Biochemist: The target is a PIN domain-containing protein from Coriobacteriales: MPQPSRVLLDTNVWLDAFDGARPRSRAANELIDACVRKGIELLYAVGTAKDVYYLVSASLKRQARAAGETLSEGQARAASAYAAACVANMDEIATAVGADSSDVWLARKYQRIHEDFEDCLVLAAARRAKVDFLVTSDDALLRHAPVAALSVDDFLALVGE

The starting nanobody, numbered sequentially, is: EVQLVESGGGLVQPGGSLRLSCAASGRTFSSYTMAWFRQAPGQEREFVAGISRSGDETLYADSVRGRFTNSRDNSKNTLYLQMNSLRAEDTAVYYCAATRIRAMAAVDAELAYGYWGQGTLVTVSS

Modelled complex:
């Protein structure tokens, strides 16, 4: 079986990679590092970059507040700096898949089989980029996606991890 | 497959010194920002020291500044922590951690690290 050439990671796989507290963080990082090492092109829907920035910085800010203290200006700057560095890493090691109105149209069609509209935009990106696989931990996408979909662990097994 | 393995822990008297090592597998060691964290019994894990990919920039927790030196040898895929003037409060399990993210401003955030070693115990006791 030939090695995949192009793989798109959904938003949660990127979030797993960038948040060490998430249970799948190690596996997500191993997948990314393996793809870079093997020359497999990593892709993301362009909107995923916005989601990563917002959710990663929010996670750090929430963690700081949960310690029973008000969020300092320094903590807010560090959270934003880290989120920006995560997006910079994506730009360094992966390729954004652009979107226009045809992707919104296609995502609306995909909602007939998958309710989450943001996931449907990811599906549209996967189609536009003609990926070999979408990598996701979403069980519904693994069963019903209109593109070939694998979990992180199944993808690692496929490429000889 | 990134594996981090700490060594060099042990029992030492107050005022003594230890040198911890963290051996990393793989040829991408120089692509990682690295850090040491520690966890004393009954306490939260805390940042000790961080170091940039090249080793040119370091950050230390206030409690260890001046006593601990964090360094790396990218040719040997090894991170070091030289601990001098050890105190009882330095007793902890010491962990090394790695991330491909370059932001030193967040180097002290446990959340930033996707790869962790299993830890090595340092006991400072008479």
């Amino acid at each position: 079986m030939p090695q995949p050439s192009r793989v798109l990671l959904d938003t949660n796989v990127w979030l797993d990679a960038f948040d060490g507290a998430r249970p799948r963080s190690r596996a997500a990082n191993e997948l990314i590092d393996a793809c870079v090492r093997k020359g497999i092109e990593l892709l993301y829907a362009v909107g995923t970059a916005k989601d990563v920035y917002y959710l990663v910085s929010a996670s750090l800010k929430r963690q700081a507040r949960a310690a029973g203290e008000t969020l300092s200006e320094g903590q807010a700057r560090a959270a934003s700096a880290y989120a920006a560095a995560c997006v910079a890493n994506m730009d360094e090691i992966a390729t954004a898949v652009g979107a226009d109105s045809s992707d919104v149209w296609l995502a609306r069609k995909y909602q007939r089989i998958h309710e989450d509209f943001e996931d449907c935009l990811v599906l549209a990106a996967a189609r536009r980029a003609k990926v070999d696989f979408l990598v996701t931990s979403d069980d519904a996408l693994l069963r019903h996606a209109p593109v070939a979909a694998l979990s992180v662990d199944d993808f690692l097994a496929l490429v000889g991890e | 497959e990134v594996q981090l393995v700490e060594s060099g822990g042990g029992l030492v008297q107050p005022g003594g010194s230890l040198r911890l090592s963290c051996a990393a597998s793989g040829r991408t060691f120089s692509s990682y920002t690295m850090a040491w964290f520690r966890q004393a019994p009954g306490q939260e894990r805390e940042f000790v020291a961080g170091i940039s990919r090249s080793g040119d920039e370091t950050l230390y927790a206030d409690s260890v500044r001046g006593r601990f030196t964090n360094s790396r040898d990218n040719s040997k895929n090894t991170l070091y922590l030289q601990m001098n003037s050890l105190r009882a409060e330095d007793t902890a399990v010491y962990y090394c951690a790695a991330t491909r993210i370059r932001a030193m401003a967040a180097v002290d955030a446990e959340l930033a690290y996707g790869y962790w070693g299993q830890g090595t115990l340092v006991t400072v006791s008479s």

Structural biologist: All the structures and changes in binding here are predictions, not measurements.

Biochemist: What does R27Y/L111D/G114V do to the binder?

Structural biologist: Predicted affinity rises, so this becomes the parent sequence. In CDR1, Y27 packs against target D33 and removes a positive charge near target R37. In CDR3, V114 rests on target N29, which glycine hardly reached. D111 keeps the backbone hydrogen bond to target G20, but trades leucine's packing on target D19 and L60 for a like charge beside D19. Binder R53 also gains a salt bridge to target E92. No single substitution can take the credit.

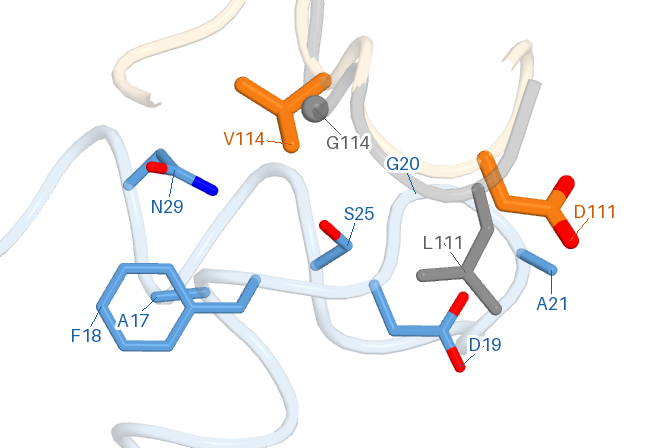
L111D and G114V near target D19, G20 and N29, with old side chains gray, new ones orange and target residues blue. Dashes in these pictures mark polar contacts in a single prediction; some don't hold up in repeat predictions, and the text doesn't count them.

Biochemist: And R102G/A109H, both in CDR3?

Structural biologist: Again predicted affinity rises, and both are carried forward. R102 was only grazing target E92 by now, so glycine probably sacrifices little. H109 packs against target L60, where alanine had no steady contact, which may account for the gain.

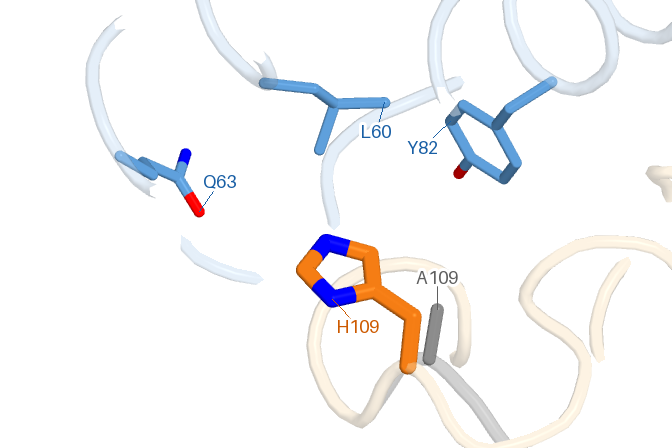
A109H with target L60, Q63 and Y82.

Biochemist: What about I101F/A103L/A105L in the same loop?

Structural biologist: Predicted affinity falls sharply. F101 keeps isoleucine's contacts with target F18, Y82, A85 and C86 and adds N89, while the leucines contribute almost no contact. Binder R100 loses its packing on target F18. The ring may crowd its neighbor, but the contacts don't explain so large a drop.

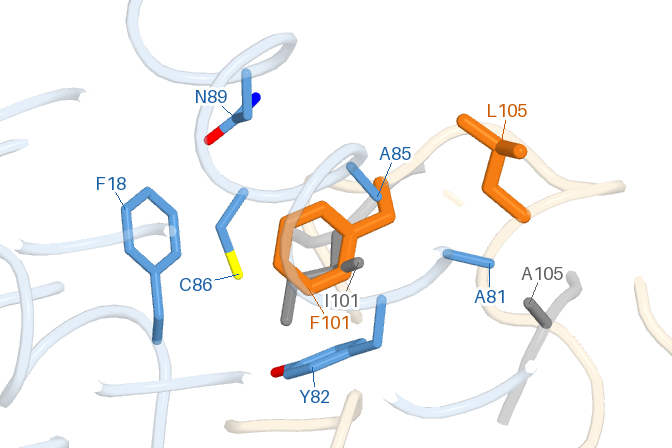
I101F and A105L with target F18, Y82, A85, C86 and N89.

Biochemist: How does R100F/A106G/V114Y fare?

Structural biologist: Much worse in predicted affinity, with no reliable binding pose. In the parent sequence, R100 packs on target F18, I32 and N89, hydrogen-bonds to N29 and forms a salt bridge with D33. Phenylalanine cannot supply those polar side-chain contacts. Glycine also removes the methyl group lying on target Y82, and tyrosine may be too bulky beside target N29.

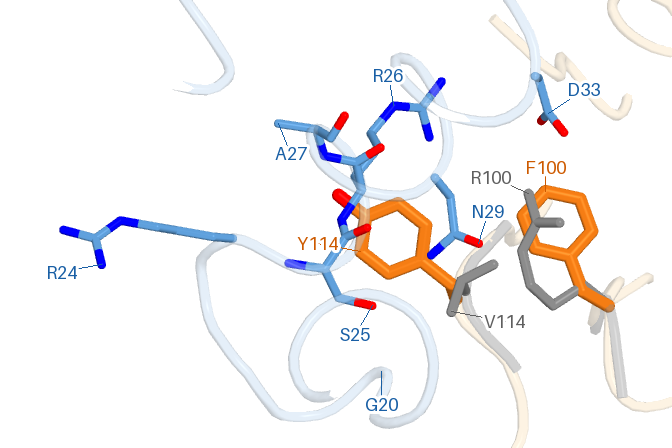
R100F and V114Y laid onto the parent's pose, near target R26, N29 and D33.

Biochemist: Suppose we take R53I/R100K/D111P.

Structural biologist: There is a large fall in predicted affinity. K100 still reaches target N29 and N89 and bonds to the A17 backbone, but loses the D33 salt bridge and the packing on F18 and I32. Lysine's charge alone may not replace arginine's broad guanidinium group. In CDR2, I53 gives up the salt bridge to target E92, while P111 keeps the backbone bond to target G20.

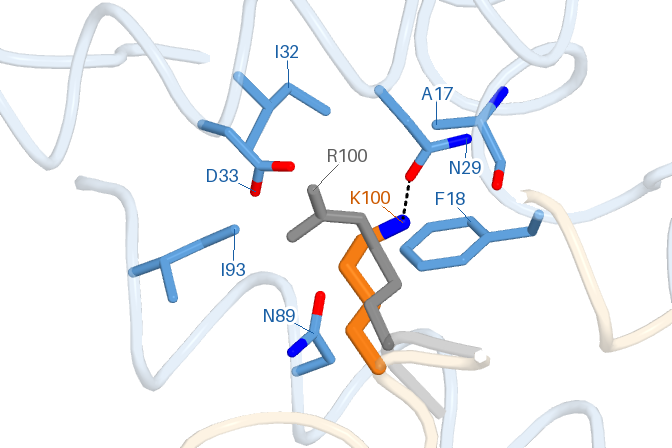
R100K with target A17, F18, N29, D33 and N89.

Biochemist: What happens with Y32W/R53S, in CDR1 and CDR2?

Structural biologist: Predicted affinity falls. Binder Y32 packs on and hydrogen-bonds to target D33, whereas tryptophan, lacking the hydroxyl, only brushes it. Serine appears too short to reach target E92. Either lost link to an acidic residue could be responsible.

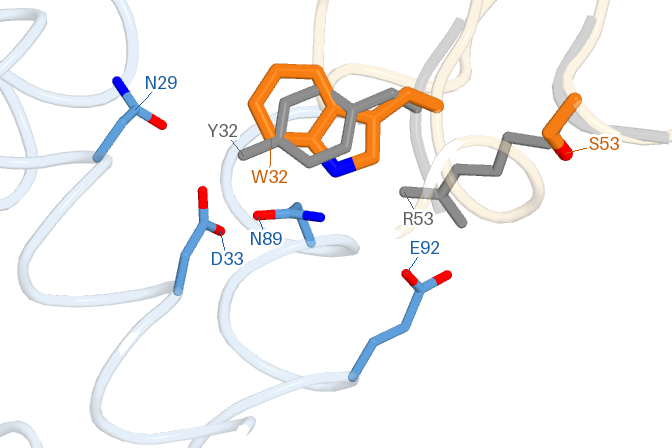
Y32W and R53S with target N29, D33 and E92.

Biochemist: And H109Y/Y113D/Y115F in CDR3?

Structural biologist: Predicted affinity drops steeply, and the complex cannot be placed with confidence. Binder Y115 packs on target R26 and N29 and hydrogen-bonds to D33 and the backbone of N29 and E30. Phenylalanine keeps the ring but lacks the hydroxyl, a plausible cause. However, the candidate also enlarges the residue against target L60 and adds an acid near target G20.

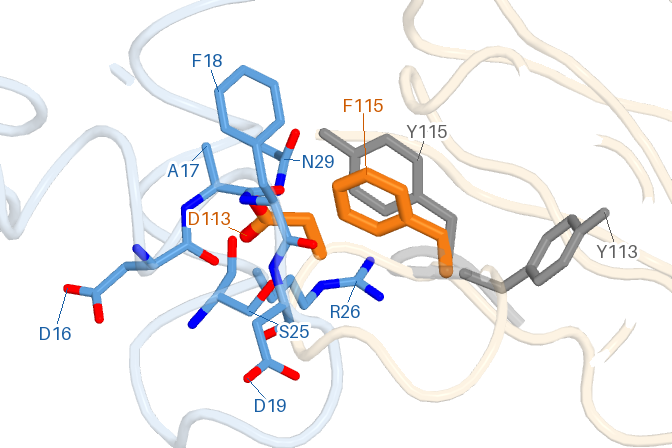
Y115F and Y113D laid onto the parent's pose, near target D19, R26 and N29.

Biochemist: Where does G26E/Y32L/R100M leave us?

Structural biologist: Far below the parent sequence in predicted affinity, without a dependable pose. Binder G26 lies near target R37, where glutamate might pair. But leucine and methionine cannot replace the hydrogen bond and salt bridge that Y32 and R100 make with target D33, which may leave that carboxylate short of partners.

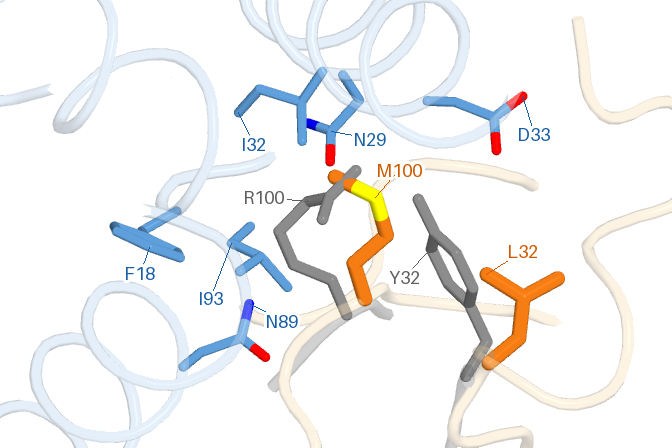
R100M and Y32L with target F18, N29, I32 and D33.

Biochemist: What of Y27N/D111N/V114L?

Structural biologist: Predicted affinity falls a long way. N111 removes the like charge beside target D19 and keeps the G20 bond, and L114 still packs on target N29. N27 loses what had become a faint touch on target D33. Elsewhere, binder Y32 loses its hydrogen bond to D33, and framework V2 its backbone bond to target R26, so the damage may be indirect.

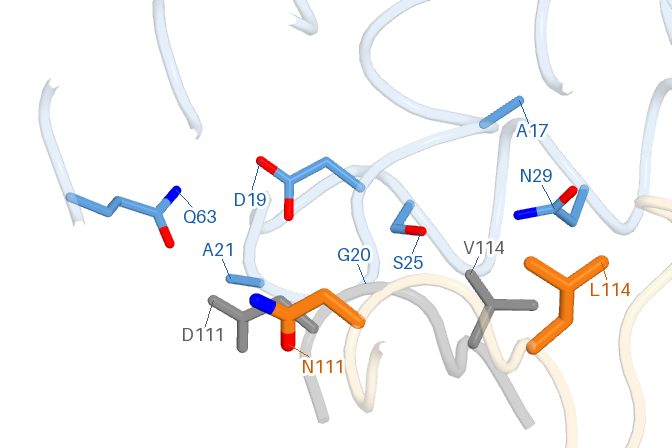
D111N and V114L with target D19, G20 and N29.

Biochemist: How about the neighboring pair V114D/Y115N?

Structural biologist: The fall in predicted affinity is large, and no trustworthy pose emerges. Both parent residues pack against target N29. Aspartate puts a charge in place of valine's nonpolar surface, and asparagine is probably too short to reproduce tyrosine's hydrogen bonds.

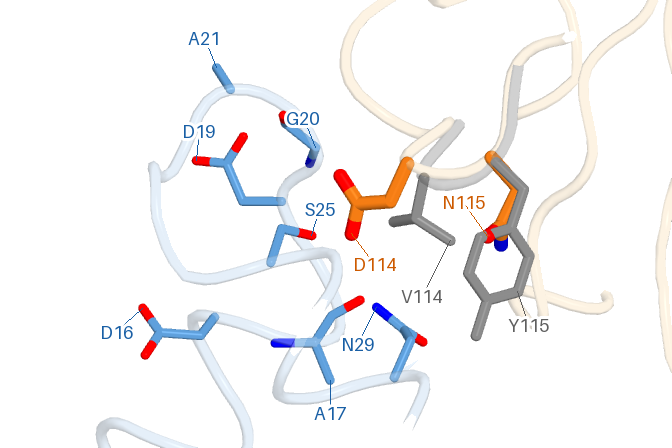
Y115N and V114D laid onto the parent's pose, near target D19, S25 and N29.

Biochemist: And R100S/I101M/H109F?

Structural biologist: Predicted affinity plunges, leaving the pose uncertain. Serine lacks arginine's reach and charge, methionine replaces the branched side chain seated on target F18 and Y82, and phenylalanine removes the polar ring beside target L60. Every replacement of R100 so far accompanies a large loss, though never as the only substitution.

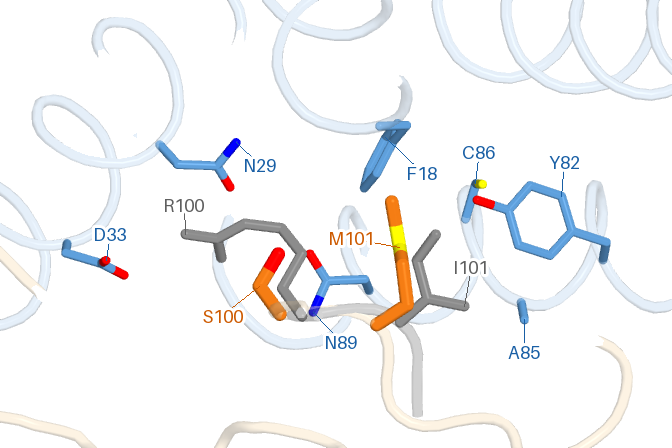
R100S and I101M laid onto the parent's pose, near target F18, N29, D33 and Y82.

Biochemist: What comes of R53N/I101W/A112W?

Structural biologist: A steep fall in predicted affinity. Alanine 112 packed only on target Y82, and tryptophan extends to F18, D19 and L60. Yet W101 loses isoleucine's hydrophobic seat and merely skims target A85 and N89, while N53 loses the salt bridge to target E92. Extra contact at one position apparently cannot repay those losses.

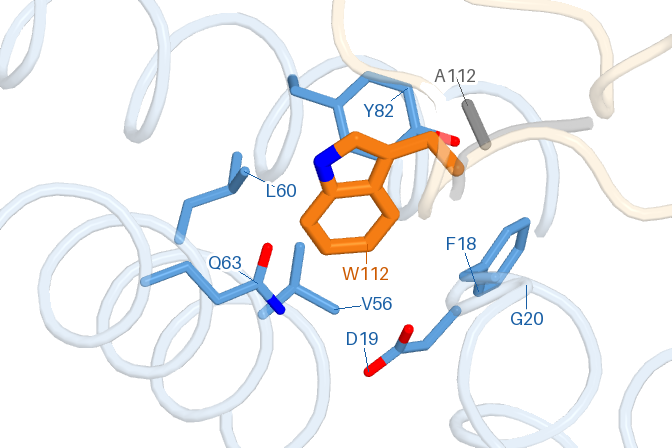
A112W with target F18, D19, L60 and Y82.

Biochemist: Consider D111E/Y115R.

Structural biologist: Predicted affinity is much lower. E111 keeps the backbone bond to target G20. R115 forms a salt bridge with target D33, but brings a positive charge close to target R26 and loses tyrosine's packing and backbone hydrogen bonds. Binder V2 also lets go of R26. The site seems to suit a neutral ring with a hydroxyl better than a charge.

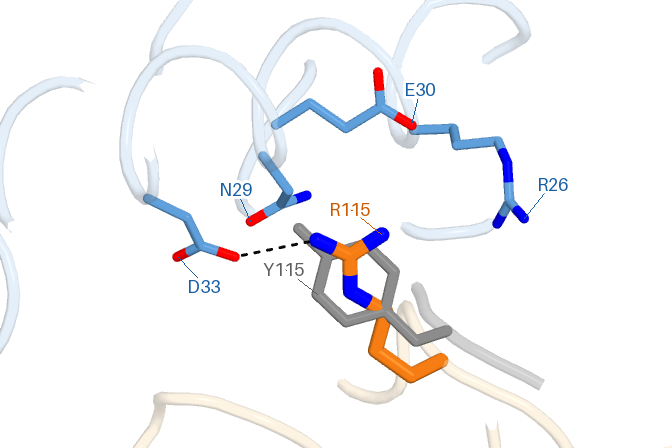
Y115R with target R26, N29, E30 and D33.

Biochemist: What about A103L/E110P/Y113M, all in CDR3?

Structural biologist: Predicted affinity rises, making this the parent sequence. L103 and P110 have no steady target contact, and M113, like the tyrosine, only grazes target G20. Elsewhere, the backbones of binder V2 and G26 gain hydrogen bonds to target E30 and R37, and Y27 packs on target D33 again. R100, however, loses its D33 salt bridge, F18 packing and backbone bond to N89. Proline may steady the loop, but the contacts give no clear explanation.

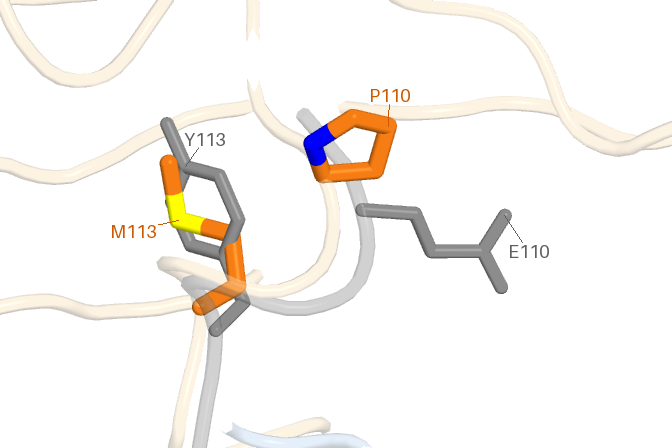
Y113M and E110P, with no target residue close enough to be drawn.

Biochemist: How does Y32V/A112P/Y115S compare with that?

Structural biologist: Predicted affinity falls heavily, with no convincing pose. Both tyrosines hydrogen-bond to target D33; valine has no hydroxyl, and serine's probably cannot reach. Proline could also distort the loop where A112 meets target Y82.

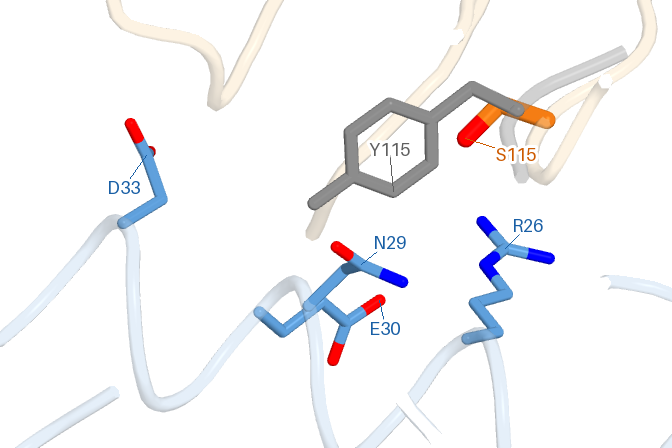
Y115S with target R26, N29, E30 and D33.

Biochemist: And A106V/D108E/D111S?

Structural biologist: Predicted affinity is essentially unchanged, so the parent sequence stays. V106 packs on target Y82, which alanine now barely reaches, and E108 loses a faint touch on target A78. S111 keeps the G20 backbone bond without a like charge near target D19. Binder R100 regains its salt bridge to target D33 but leaves I93, and V2 loses its bond to target E30. These shifts may cancel.

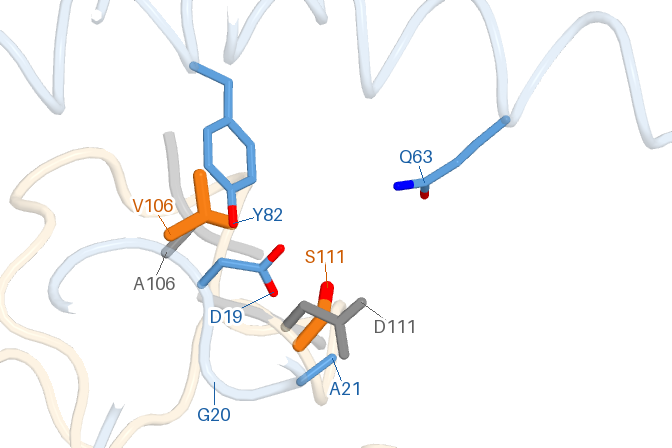
D111S and A106V with target D19, G20 and Y82.

Biochemist: What does A106I/H109E/Y115Q do?

Structural biologist: It lowers predicted affinity greatly, and the pose is unresolved. In the parent sequence, H109 packs among target L60, A78 and Y82 and hydrogen-bonds to the A78 backbone, a largely nonpolar spot that probably disfavors glutamate. Isoleucine adds bulk near Y82, and glutamine lacks the ring that Y115 lays against target R26 and N29.

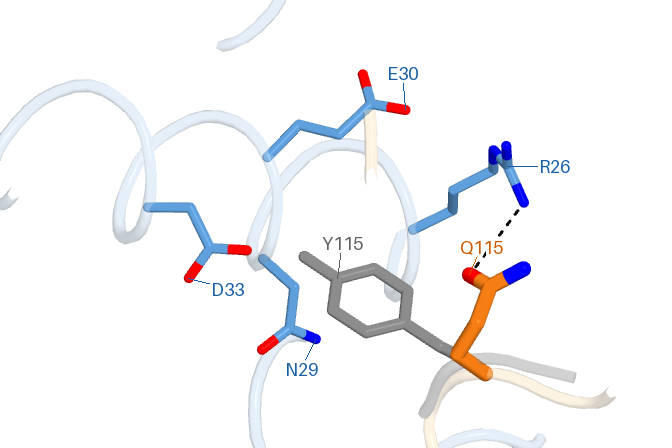
Y115Q with target R26, N29, E30 and D33.

Biochemist: Which design is best overall?

Structural biologist: The one carrying R27Y/R102G/A103L/A109H/E110P/L111D/Y113M/G114V. Its predicted affinity is far above the start's, and its interface is modelled with confidence: EVQLVESGGGLVQPGGSLRLSCAASGYTFSSYTMAWFRQAPGQEREFVAGISRSGDETLYADSVRGRFTNSRDNSKNTLYLQMNSLRAEDTAVYYCAATRIGLMAAVDHPDAMVYWGQGTLVTVSS

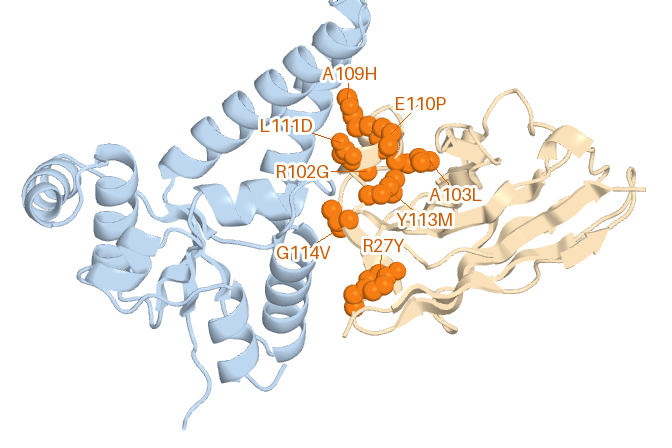
The final complex, with the target pale blue, the binder pale orange and side chains that differ from the start as orange spheres.

Biochemist: So what does this target want from a binder?

Structural biologist: The predictions favor hydroxyl-bearing rings at binder positions 32 and 115 and a long, hydrogen-bonding arginine at 100, gathered around target N29 and D33. They favor isoleucine at 101 against target F18, Y82, A85 and C86, histidine at 109 by target L60, and arginine at 53 facing target E92. Tyrosine at 27 and valine at 114 add packing, while position 111 holds target G20 through its backbone with every side chain tried.

The predictions argue against replacing R100 or Y115, putting large rings at 101, or stripping target D33 and E92 of their partners. Since substitutions always come in groups, each of these preferences remains an inference.